User: The target is a HIT family hydrolase from Similichlamydia, possibly just one domain of it, and the binder is an antibody Fv.

Target sequence: MKTVFQKIIEGELPAEKILETEQLLVIKDIAPVSSHHFLIIPKKFYVTLDDLPDEELAISVEIFRVAKKLAKIFSLEGHYRLILNVGAQGGQSVFHLHVHFIGGDLLEGQSILQTH

Starting binder: VH: QVQLQQSDAELVKPGASVKISCKASGYTLTNKQFHWAKQKPEQGLEWIGYINLNNGDTKYNEKFKGKATLTADKSSSTAYMQLNSLTSEDSAVYFCKRSTIGHWGQGTTLTVSS VL: DIQMTQSPASLSVSVGETVTITCRASENIIENLAWYQQKQGKSPQLLVYAADILKDGVPSRFSGSGSGTQYSLKINSLQSEDFGSYYCQHNKLLPLTFGGGTRLEIK

In silico complex, binder last:
């Protein structure tokens, strides 16, 4: 059963691509809470952080490299959040590992608690 | 590490067709898109298109529609490119590669000669 | 389609010199830009992605820079193993396109 992110990565569903590396796809969140709300998504499928094997943790280095790159591209150094929701009790609602990049001011009426 | 092994060099006559293969091997295939590129001697690279190994979906550079046909065999993790109605302009090295960025196959040299 | 214009087409330089290769995109590619090195008879090898992120294992004398439509690859203190051809490629949209290449020859 493919997640919505798997379908986007494979080209079965559209998304606004911001940046792509060998291991990661960065897309715009369709329900943004800030002026610059992106999803950093490993192309390899993991359900949660807890399902990422220790020997594969190197993907985390790439995630941080990409986050810093996004901050530079959009002039958001020192002005963003990275949010990784882990499991349903941790606020995760799409069960495909992804990191929210939330840059700039929150949009009126929005909260970081609305991340999925 | 994932490796891309391409079929051997080909020498063919004008007007013929050829089918070049690209087999993925290694531990894990995380991206199922196989991309193809053409490089003529001493010249730049041209993107031909991709095929999704999982569902067979294709996207072609307009320049290569009608010239190239991409197919795949999911069970063997092999992508294929058929080139039709060959002319000397098709003489080149053809590469497969994973994703829009990443590892490349070793290349397959195609020579079209009388 | 996004067109990539790469310059210069060739360079002859000495070991120890600094080289800059440039690549211009016909529209904003939001730093979706890779640099490849290709030795004769070999496949291209990724040096830089996302305009300025150095692939692991690539020597620090290589660096990428740029934004928008203008990008550069710089090689400081050129080594003899650096000769070969260099290509930029964008991965912003399909079709993927490449710069025309730069042949770097050691004088």
């Amino acid at each position: 059963m493919k997640t919505v992110f798997q379908k986007i990565i494979e080209g079965e569903l559209p998304a606004e691509k911001i940046l792509e590396t060998e291991q990661l796809l960065v897309i715009k969140d369709i329900a943004p809470v800030s002026s610059h709300h992106f999803l950093i998504i490993p192309k390899k499928f993991y359900v949660t952080l807890d399902d990422l094997p220790d020997e594969e943790l190197a993907i985390s280095v790439e995630i941080f490299r990409v986050a810093k790159k996004l901050a530079k591209i959009f002039s958001l150094e020192g002005h963003y959040r990275l949010i990784l929701n882990v499991g349903a009790q941790g606020g995760q609602s799409v069960f495909h590992l992804h990191v929210h990049f939330i840059g700039g001011d929150l949009l009126e009426g929005q909260s970081i608690l609305q991340t999925h | 590490q994932v490796q891309l092994q391409q079929s051997d060099a080909e020498l063919v006559k004008p007007g013929a067709s050829v089918k070049i293969s690209c087999k993925a091997s290694g531990y894990t295939l995380t991206n199922k898109q196989f991309h193809w590129a053409k490089q003529k001697p001493e010249q730049g690279l041209e993107w031909i298109g991709y095929i999704n190994l999982n569902n067979g979906d294709t996207k072609y550079n307009e320049k290569f529609k009608g010239k190239a046909t991409l197919t795949a065999d999911k069970s063997s993790s092999t992508a294929y490119m058929q080139l039709n109605s060959l002319t000397s302009e098709d003489s080149a090295v053809y590469f497969c590669k994973r994703s829009t960025i990443g590892h490349w196959g070793q290349g397959t040299t195609l020579t079209v000669s009388s | 389609d996004i067109q990539m214009t790469q310059s210069p087409a060739s360079l002859s330089v000495s070991v120890g010199e600094t080289v800059t290769i440039t690549c211009r995109a016909s529209e904003n590619i939001i730093e979706n830009l890779a640099w490849y090195q290709q030795k004769q008879g070999k496949s291209p090898q990724l040096l830089v992605y996302a305009a300025d992120i150095l692939k692991d294992g690539v020597p620090s004398r290589f660096s990428g820079s740029g934004s928008g439509t203008q990008y550069s690859l710089k090689i400081n203190s050129l080594q003899s193993e650096d000769f070969g051809s260099y290509y930029c490629q964008h991965n912003k949209l399909l079709p993927l396109t490449f710069g025309g290449g730069t042949r770097l020859e050691i004088k």

Where does the antibody sit?

Expert: It covers the target's stretch from K17 to E22 and a helical face running from E62 to I73, with further contacts around I9 to E12, K43 and K44. All structures and changes in binding here are predictions, not measurements. Numbering is sequential along each chain, not an antibody scheme, and residues without a heavy-chain or light-chain label are the target's. Each round is compared with the template, the best design so far.

User: Light-chain A50, in CDR-L2, lies against L19 and K69 and hydrogen-bonds to K69 through its backbone. Tell me whether A50W affects binding.

Expert: It seems to: predicted binding weakens sharply. No reliable pose emerges, probably because tryptophan cannot fit the space that alanine fills.

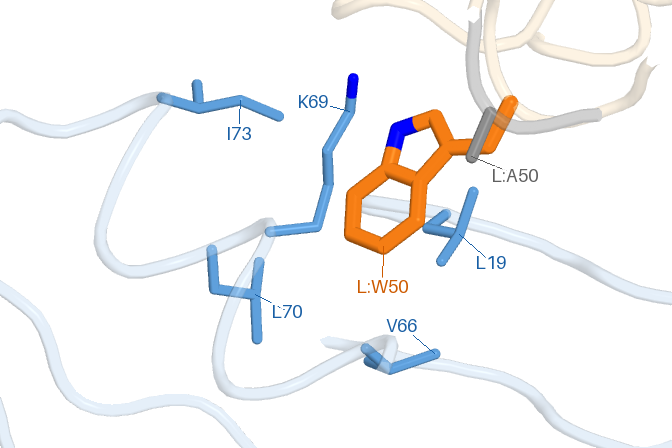
Light-chain A50W with target L19, V66, K69, L70 and I73; in close-ups the old side chain is gray, the new one orange and target residues blue. The close-ups each come from a single predicted structure, whose polar contacts are dashed; the text counts only contacts that most of the models share.

User: Heavy-chain S99, in CDR-H3, hydrogen-bonds to E20 and K43. Give me a call on S99R: keep, cut, or indifferent?

Expert: Cut; predicted binding is far worse. Arginine reaches the E22 backbone but brings its positive charge close to K43, and several contacts elsewhere disappear. Repulsion and bulk are the likely causes.

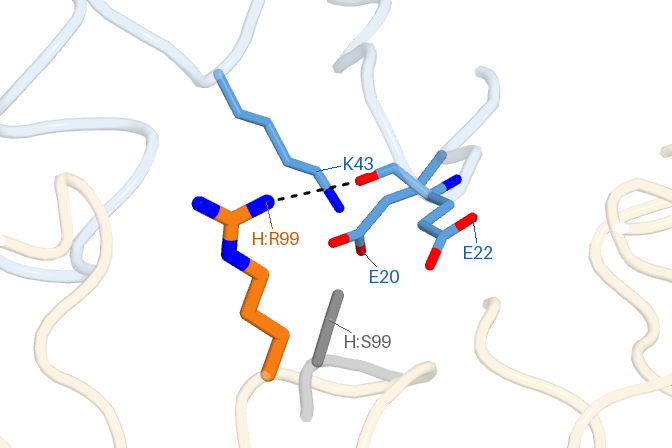
Heavy-chain S99R with target E20, E22 and K43.

User: Light-chain D52, in CDR-L2, forms a salt bridge with K69. Would D52K leave the antibody binding any differently?

Expert: Yes, much more weakly, by prediction. The lysine finds no stable partner, the pose shifts, and heavy-chain contacts with E10 and E20 are lost. Reversing the charge presumably turns attraction to K69 into repulsion.

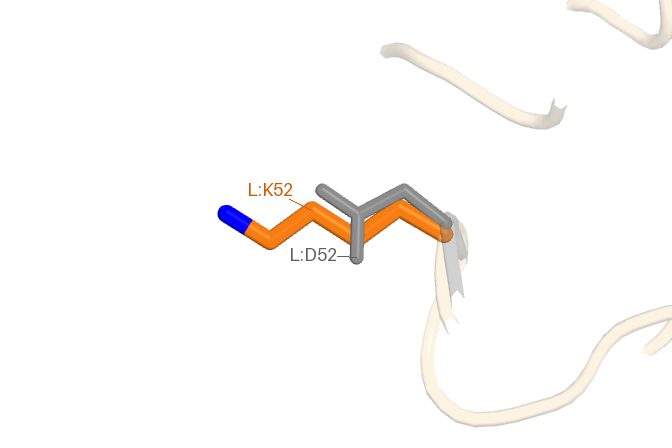
Close-up of light-chain D52K.

User: Heavy-chain G102, in CDR-H3, only grazes E22. Does G102D affect binding?

Expert: It doesn't appear to in the prediction, so the template stays. Aspartate also just brushes E22. Heavy-chain S99 and T100 lose their hydrogen bonds, while new contacts with T21 and K17 may compensate.

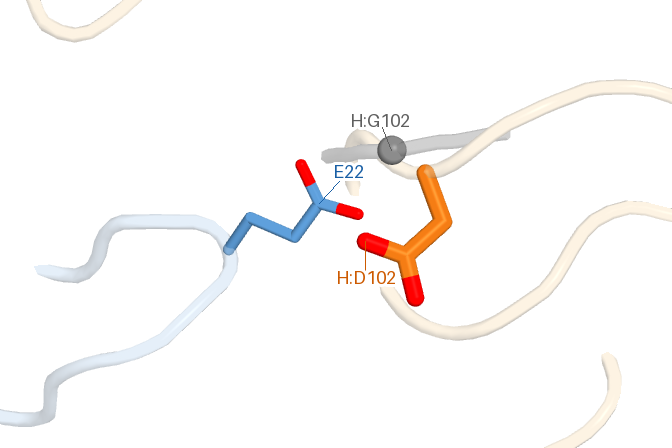
Heavy-chain G102D with target E22.

User: Heavy-chain N52, in CDR-H2, hydrogen-bonds to the E10 backbone. What's your call on N52Y?

Expert: Indifferent; predicted binding is flat. Tyrosine rests on E10 and bonds to the I9 backbone instead, while some light-chain packing on K69 is lost. It looks like an even trade.

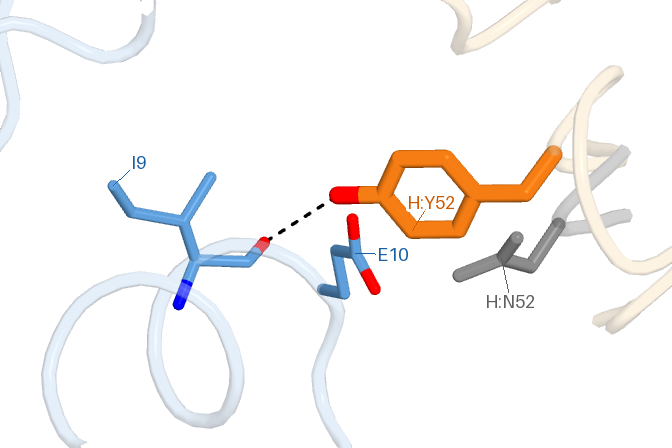
Heavy-chain N52Y with target I9 and E10.

User: Light-chain I53, in CDR-L2, sits against R65 and K69. Would I53F bind any differently from the template?

Expert: Yes, it is predicted to bind more strongly, and it becomes the template. Phenylalanine keeps those contacts and adds V66. The broad ring probably covers the valine and the hydrocarbon stems of the charged residues better, outweighing a lost salt bridge between light-chain D56 and R65.

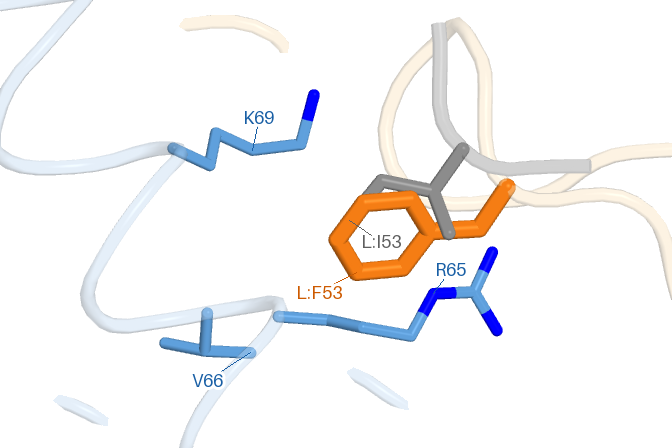
Light-chain I53F with target R65, V66 and K69.

User: Heavy-chain Y50, in CDR-H2, makes only glancing contact with G11. Tell me whether Y50N matters.

Expert: Not to predicted binding. Asparagine makes no lasting contact, though heavy-chain Q33 settles against E10. The ring was apparently contributing little.

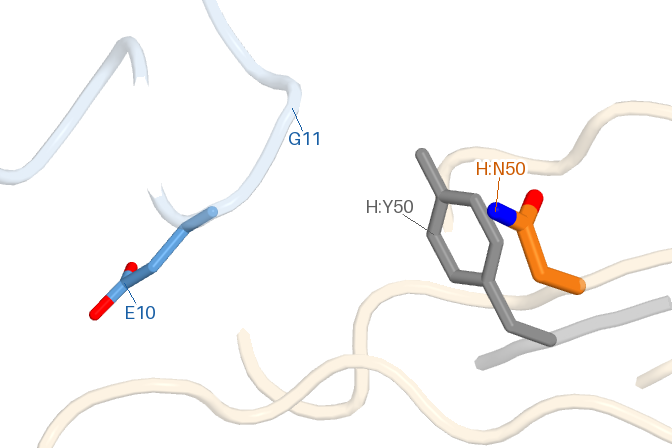
Heavy-chain Y50N with target E10 and G11.

User: Back to heavy-chain S99 and its hydrogen bonds to E20 and K43. Keep, cut, or indifferent on S99A?

Expert: Indifferent; computed binding holds level. Alanine has no consistent contact, and light-chain K92 picks up a bond to the K17 backbone. The serine's bonds look dispensable, which suggests that arginine suffered from what it added.

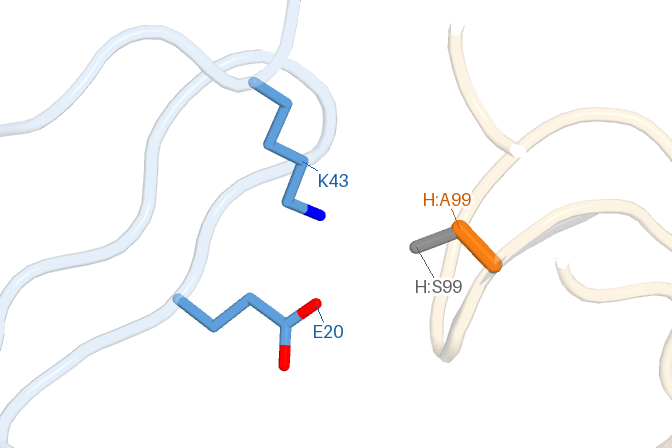
Heavy-chain S99A with target E20 and K43.

User: Light-chain N32, in CDR-L1, hydrogen-bonds to the backbone of I18 and E20 and leans on L19. Light-chain K92, in CDR-L3, skims K17. Would N32V+K92E bind differently?

Expert: Yes, far more weakly in the prediction, with no dependable pose. Valine's side chain cannot make those hydrogen bonds, a plausible cause, but this round cannot separate the two substitutions.

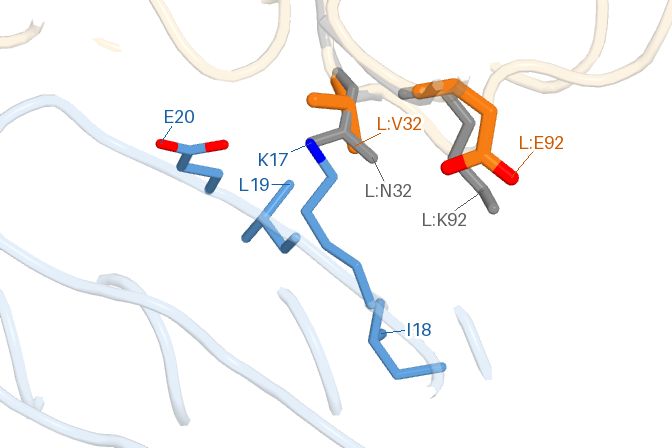
Light-chain N32V+K92E with target K17, I18, L19 and E20.

User: Does light-chain N32D alone, at that same backbone contact, affect binding?

Expert: It seems to: predicted binding drops steeply, and the pose is uncertain. Aspartate has asparagine's shape but cannot donate a hydrogen bond to a backbone carbonyl, and it probably places an unwelcome charge near E20.

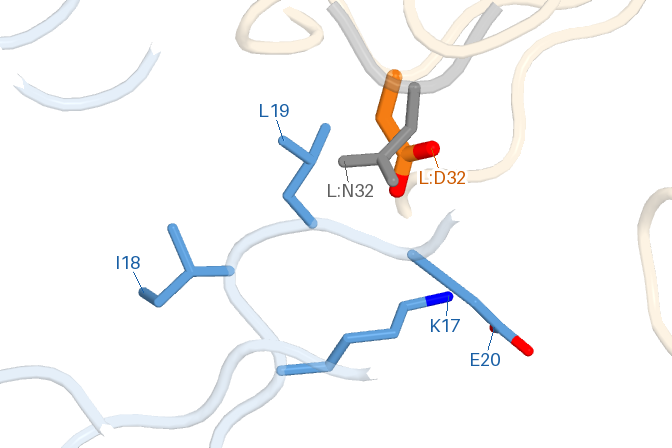
Light-chain N32D with target K17, I18, L19 and E20.

User: And your call on light-chain N32K, replacing the same asparagine?

Expert: Cut; predicted binding is much worse, again without a trustworthy pose. Lysine can donate hydrogen bonds, but it is long and cannot accept them. Together these variants suggest that the target's backbone needs a short, neutral amide that does both.

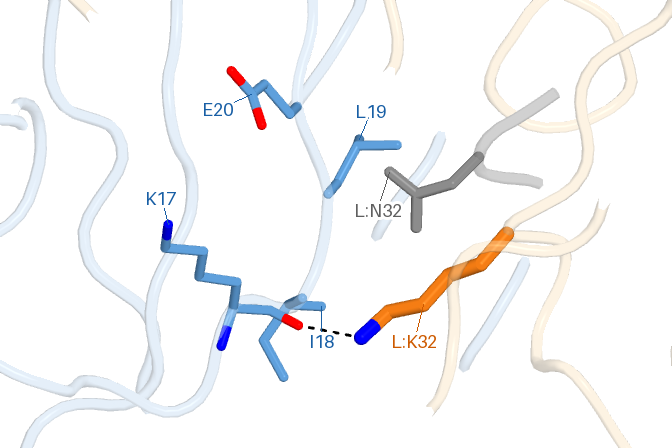
Light-chain N32K with target K17, I18, L19 and E20.

User: Heavy-chain D57, in CDR-H2, brushes E12. Would D57Y change binding?

Expert: No, essentially no change is predicted. Tyrosine only grazes G11, and light-chain K92 again bonds to the K17 backbone. Heavy-chain position 57 seems too peripheral for a ring to find useful packing.

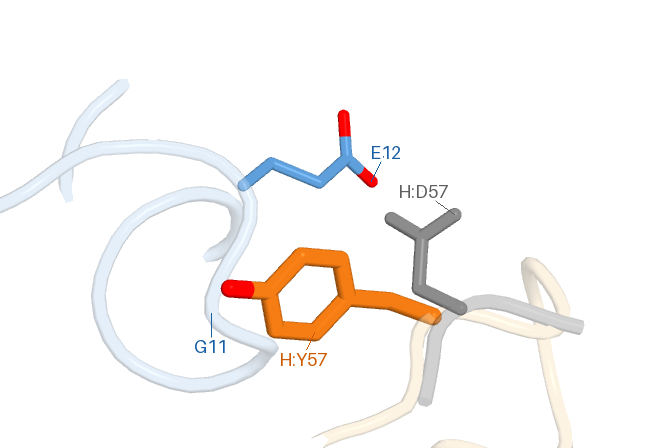
Heavy-chain D57Y with target G11 and E12.

User: Heavy-chain Q33, in CDR-H1, hydrogen-bonds to the E10 backbone, and heavy-chain T100, in CDR-H3, both bonds to and rests on E20. Tell me whether Q33E+T100P affects binding.

Expert: It doesn't appear to; the prediction is about the same. Glutamate barely reaches I9, proline still rests on E20, and heavy-chain S99 loses its bond to E20. These hydrogen bonds seem to add little, though the substitutions could offset each other.

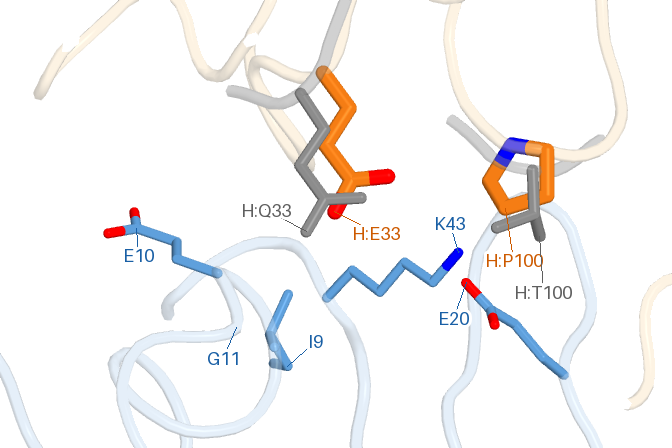
Heavy-chain Q33E+T100P with target I9, E10, G11, E20 and K43.

User: Heavy-chain T30, in CDR-H1, lies against K44. Keep, cut, or indifferent on T30Y?

Expert: Indifferent; modelled binding is flat. Tyrosine covers K43 as well as K44, but touching flexible surface lysines may be worth little.

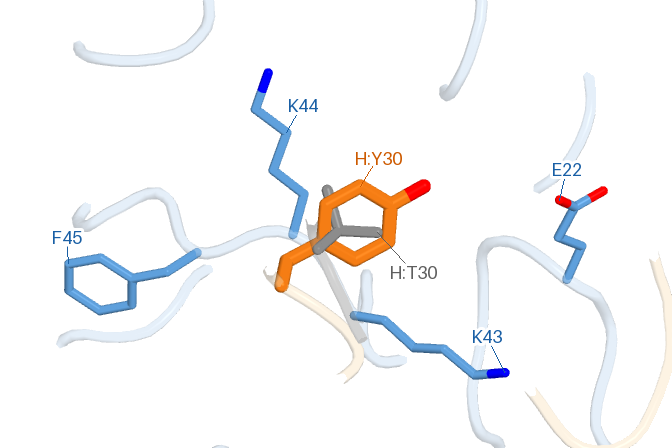
Heavy-chain T30Y with target E22, K43, K44 and F45.

User: Light-chain A50 touches K69 and bonds to it through its backbone. Light-chain N91, in CDR-L3, hydrogen-bonds to the E20 backbone and, through its own backbone, to K17. Would A50V+N91R bind differently?

Expert: Yes, much more weakly, by prediction. Valine keeps the K69 contacts and touches L19, while arginine keeps only the K17 bond. Heavy-chain S99 loses its bonds, and light-chain K55 its salt bridge with E22. The missing bond to the E20 backbone or crowding could be responsible, but neither substitution is isolated.

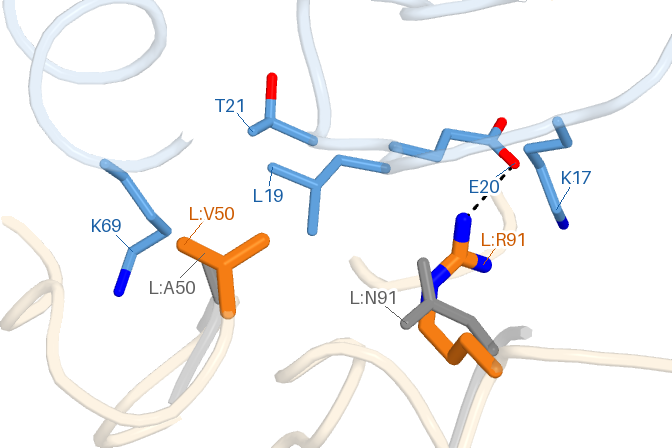
Light-chain A50V+N91R with target K17, L19, E20, T21 and K69.

User: Light-chain E31, in CDR-L1, forms a salt bridge with K69 and lies against I73. Does E31L affect binding?

Expert: It seems to: predicted binding falls a long way. Leucine packs against K69 and I73 but cannot pair with the charge. The light chain gains packing on E22 and E62, while CDR-H3 loses contacts with E20 and K43. As with light-chain D52K, the likely lesson is that K69 needs its acidic partners.

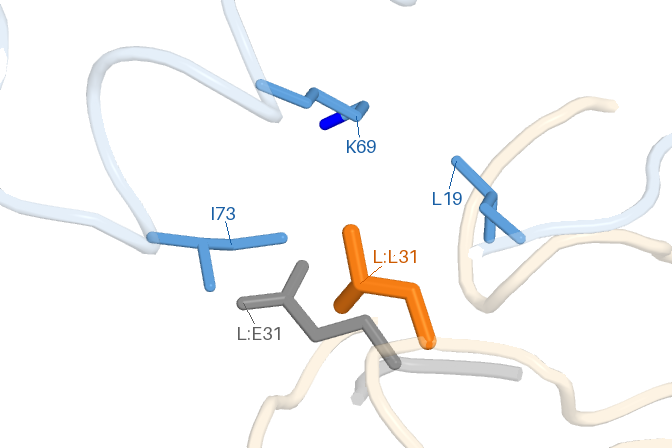
Light-chain E31L with target L19, K69 and I73.

User: Heavy-chain D57 and light-chain K92 just skim E12 and K17, respectively. Give me a call on D57V+K92R.

Expert: Keep; predicted binding improves, and this becomes the template. Arginine hydrogen-bonds to the K17 backbone, valine lightly touches E10, G11 and E12, and heavy-chain S99 loses its bond to E20. Arginine may hold that backbone better, or removing an acid near E10 and E12 may help. However, lysine made a similar bond in rounds with flat predictions, and D57Y removed the acid without benefit. The contacts don't settle which substitution matters.

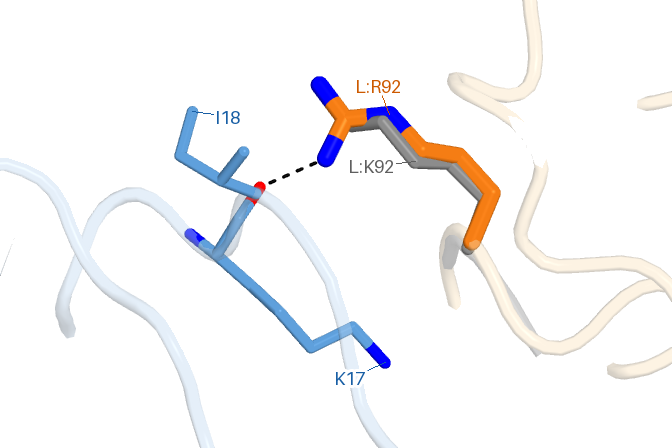
Light-chain K92R with target K17 and I18.

User: Which design comes out best overall?

Expert: The one carrying light-chain I53F+K92R and heavy-chain D57V. It is predicted to bind far better than the starting antibody, and its modelled interface is confident.

Final binder: VH: QVQLQQSDAELVKPGASVKISCKASGYTLTNKQFHWAKQKPEQGLEWIGYINLNNGVTKYNEKFKGKATLTADKSSSTAYMQLNSLTSEDSAVYFCKRSTIGHWGQGTTLTVSS VL: DIQMTQSPASLSVSVGETVTITCRASENIIENLAWYQQKQGKSPQLLVYAADFLKDGVPSRFSGSGSGTQYSLKINSLQSEDFGSYYCQHNRLLPLTFGGGTRLEIK

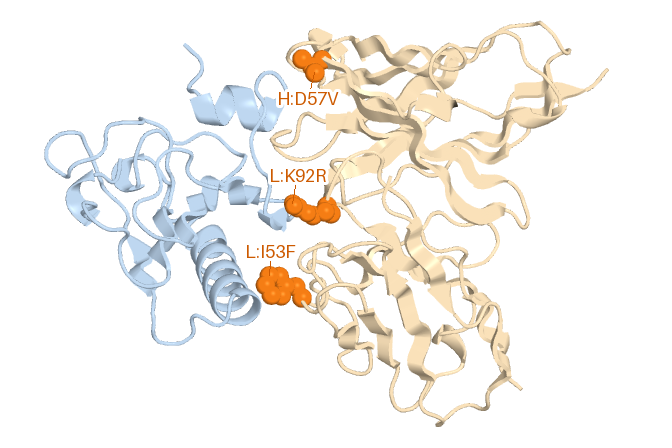
The whole final complex, with the target pale blue, the binder pale orange and side chains that differ from the start as orange spheres.

User: So what does this target want from a binder?

Expert: The predictions favor an interface carried mainly by the light chain. K69 wants acidic partners at light-chain 31 and 52, with a small residue, alanine, at light-chain 50. The exposed backbone of I18 and E20 wants asparagine at light-chain 32, and probably at light-chain 91 too. The patch formed by R65, V66 and K69 prefers phenylalanine to isoleucine at light-chain 53. Arginine at light-chain 92 and valine at heavy-chain 57 are supported only as a pair.

The heavy chain is more forgiving, tolerating the substitutions tried at 30, 50, 52, 57 and 102, and at 33 and 100 together, although its position 99 seems best kept small and uncharged. The predictions argue against a bulky ring at light-chain 50, replacing light-chain N32, removing either acid beside K69, and bringing positive charge up against K43 or K69.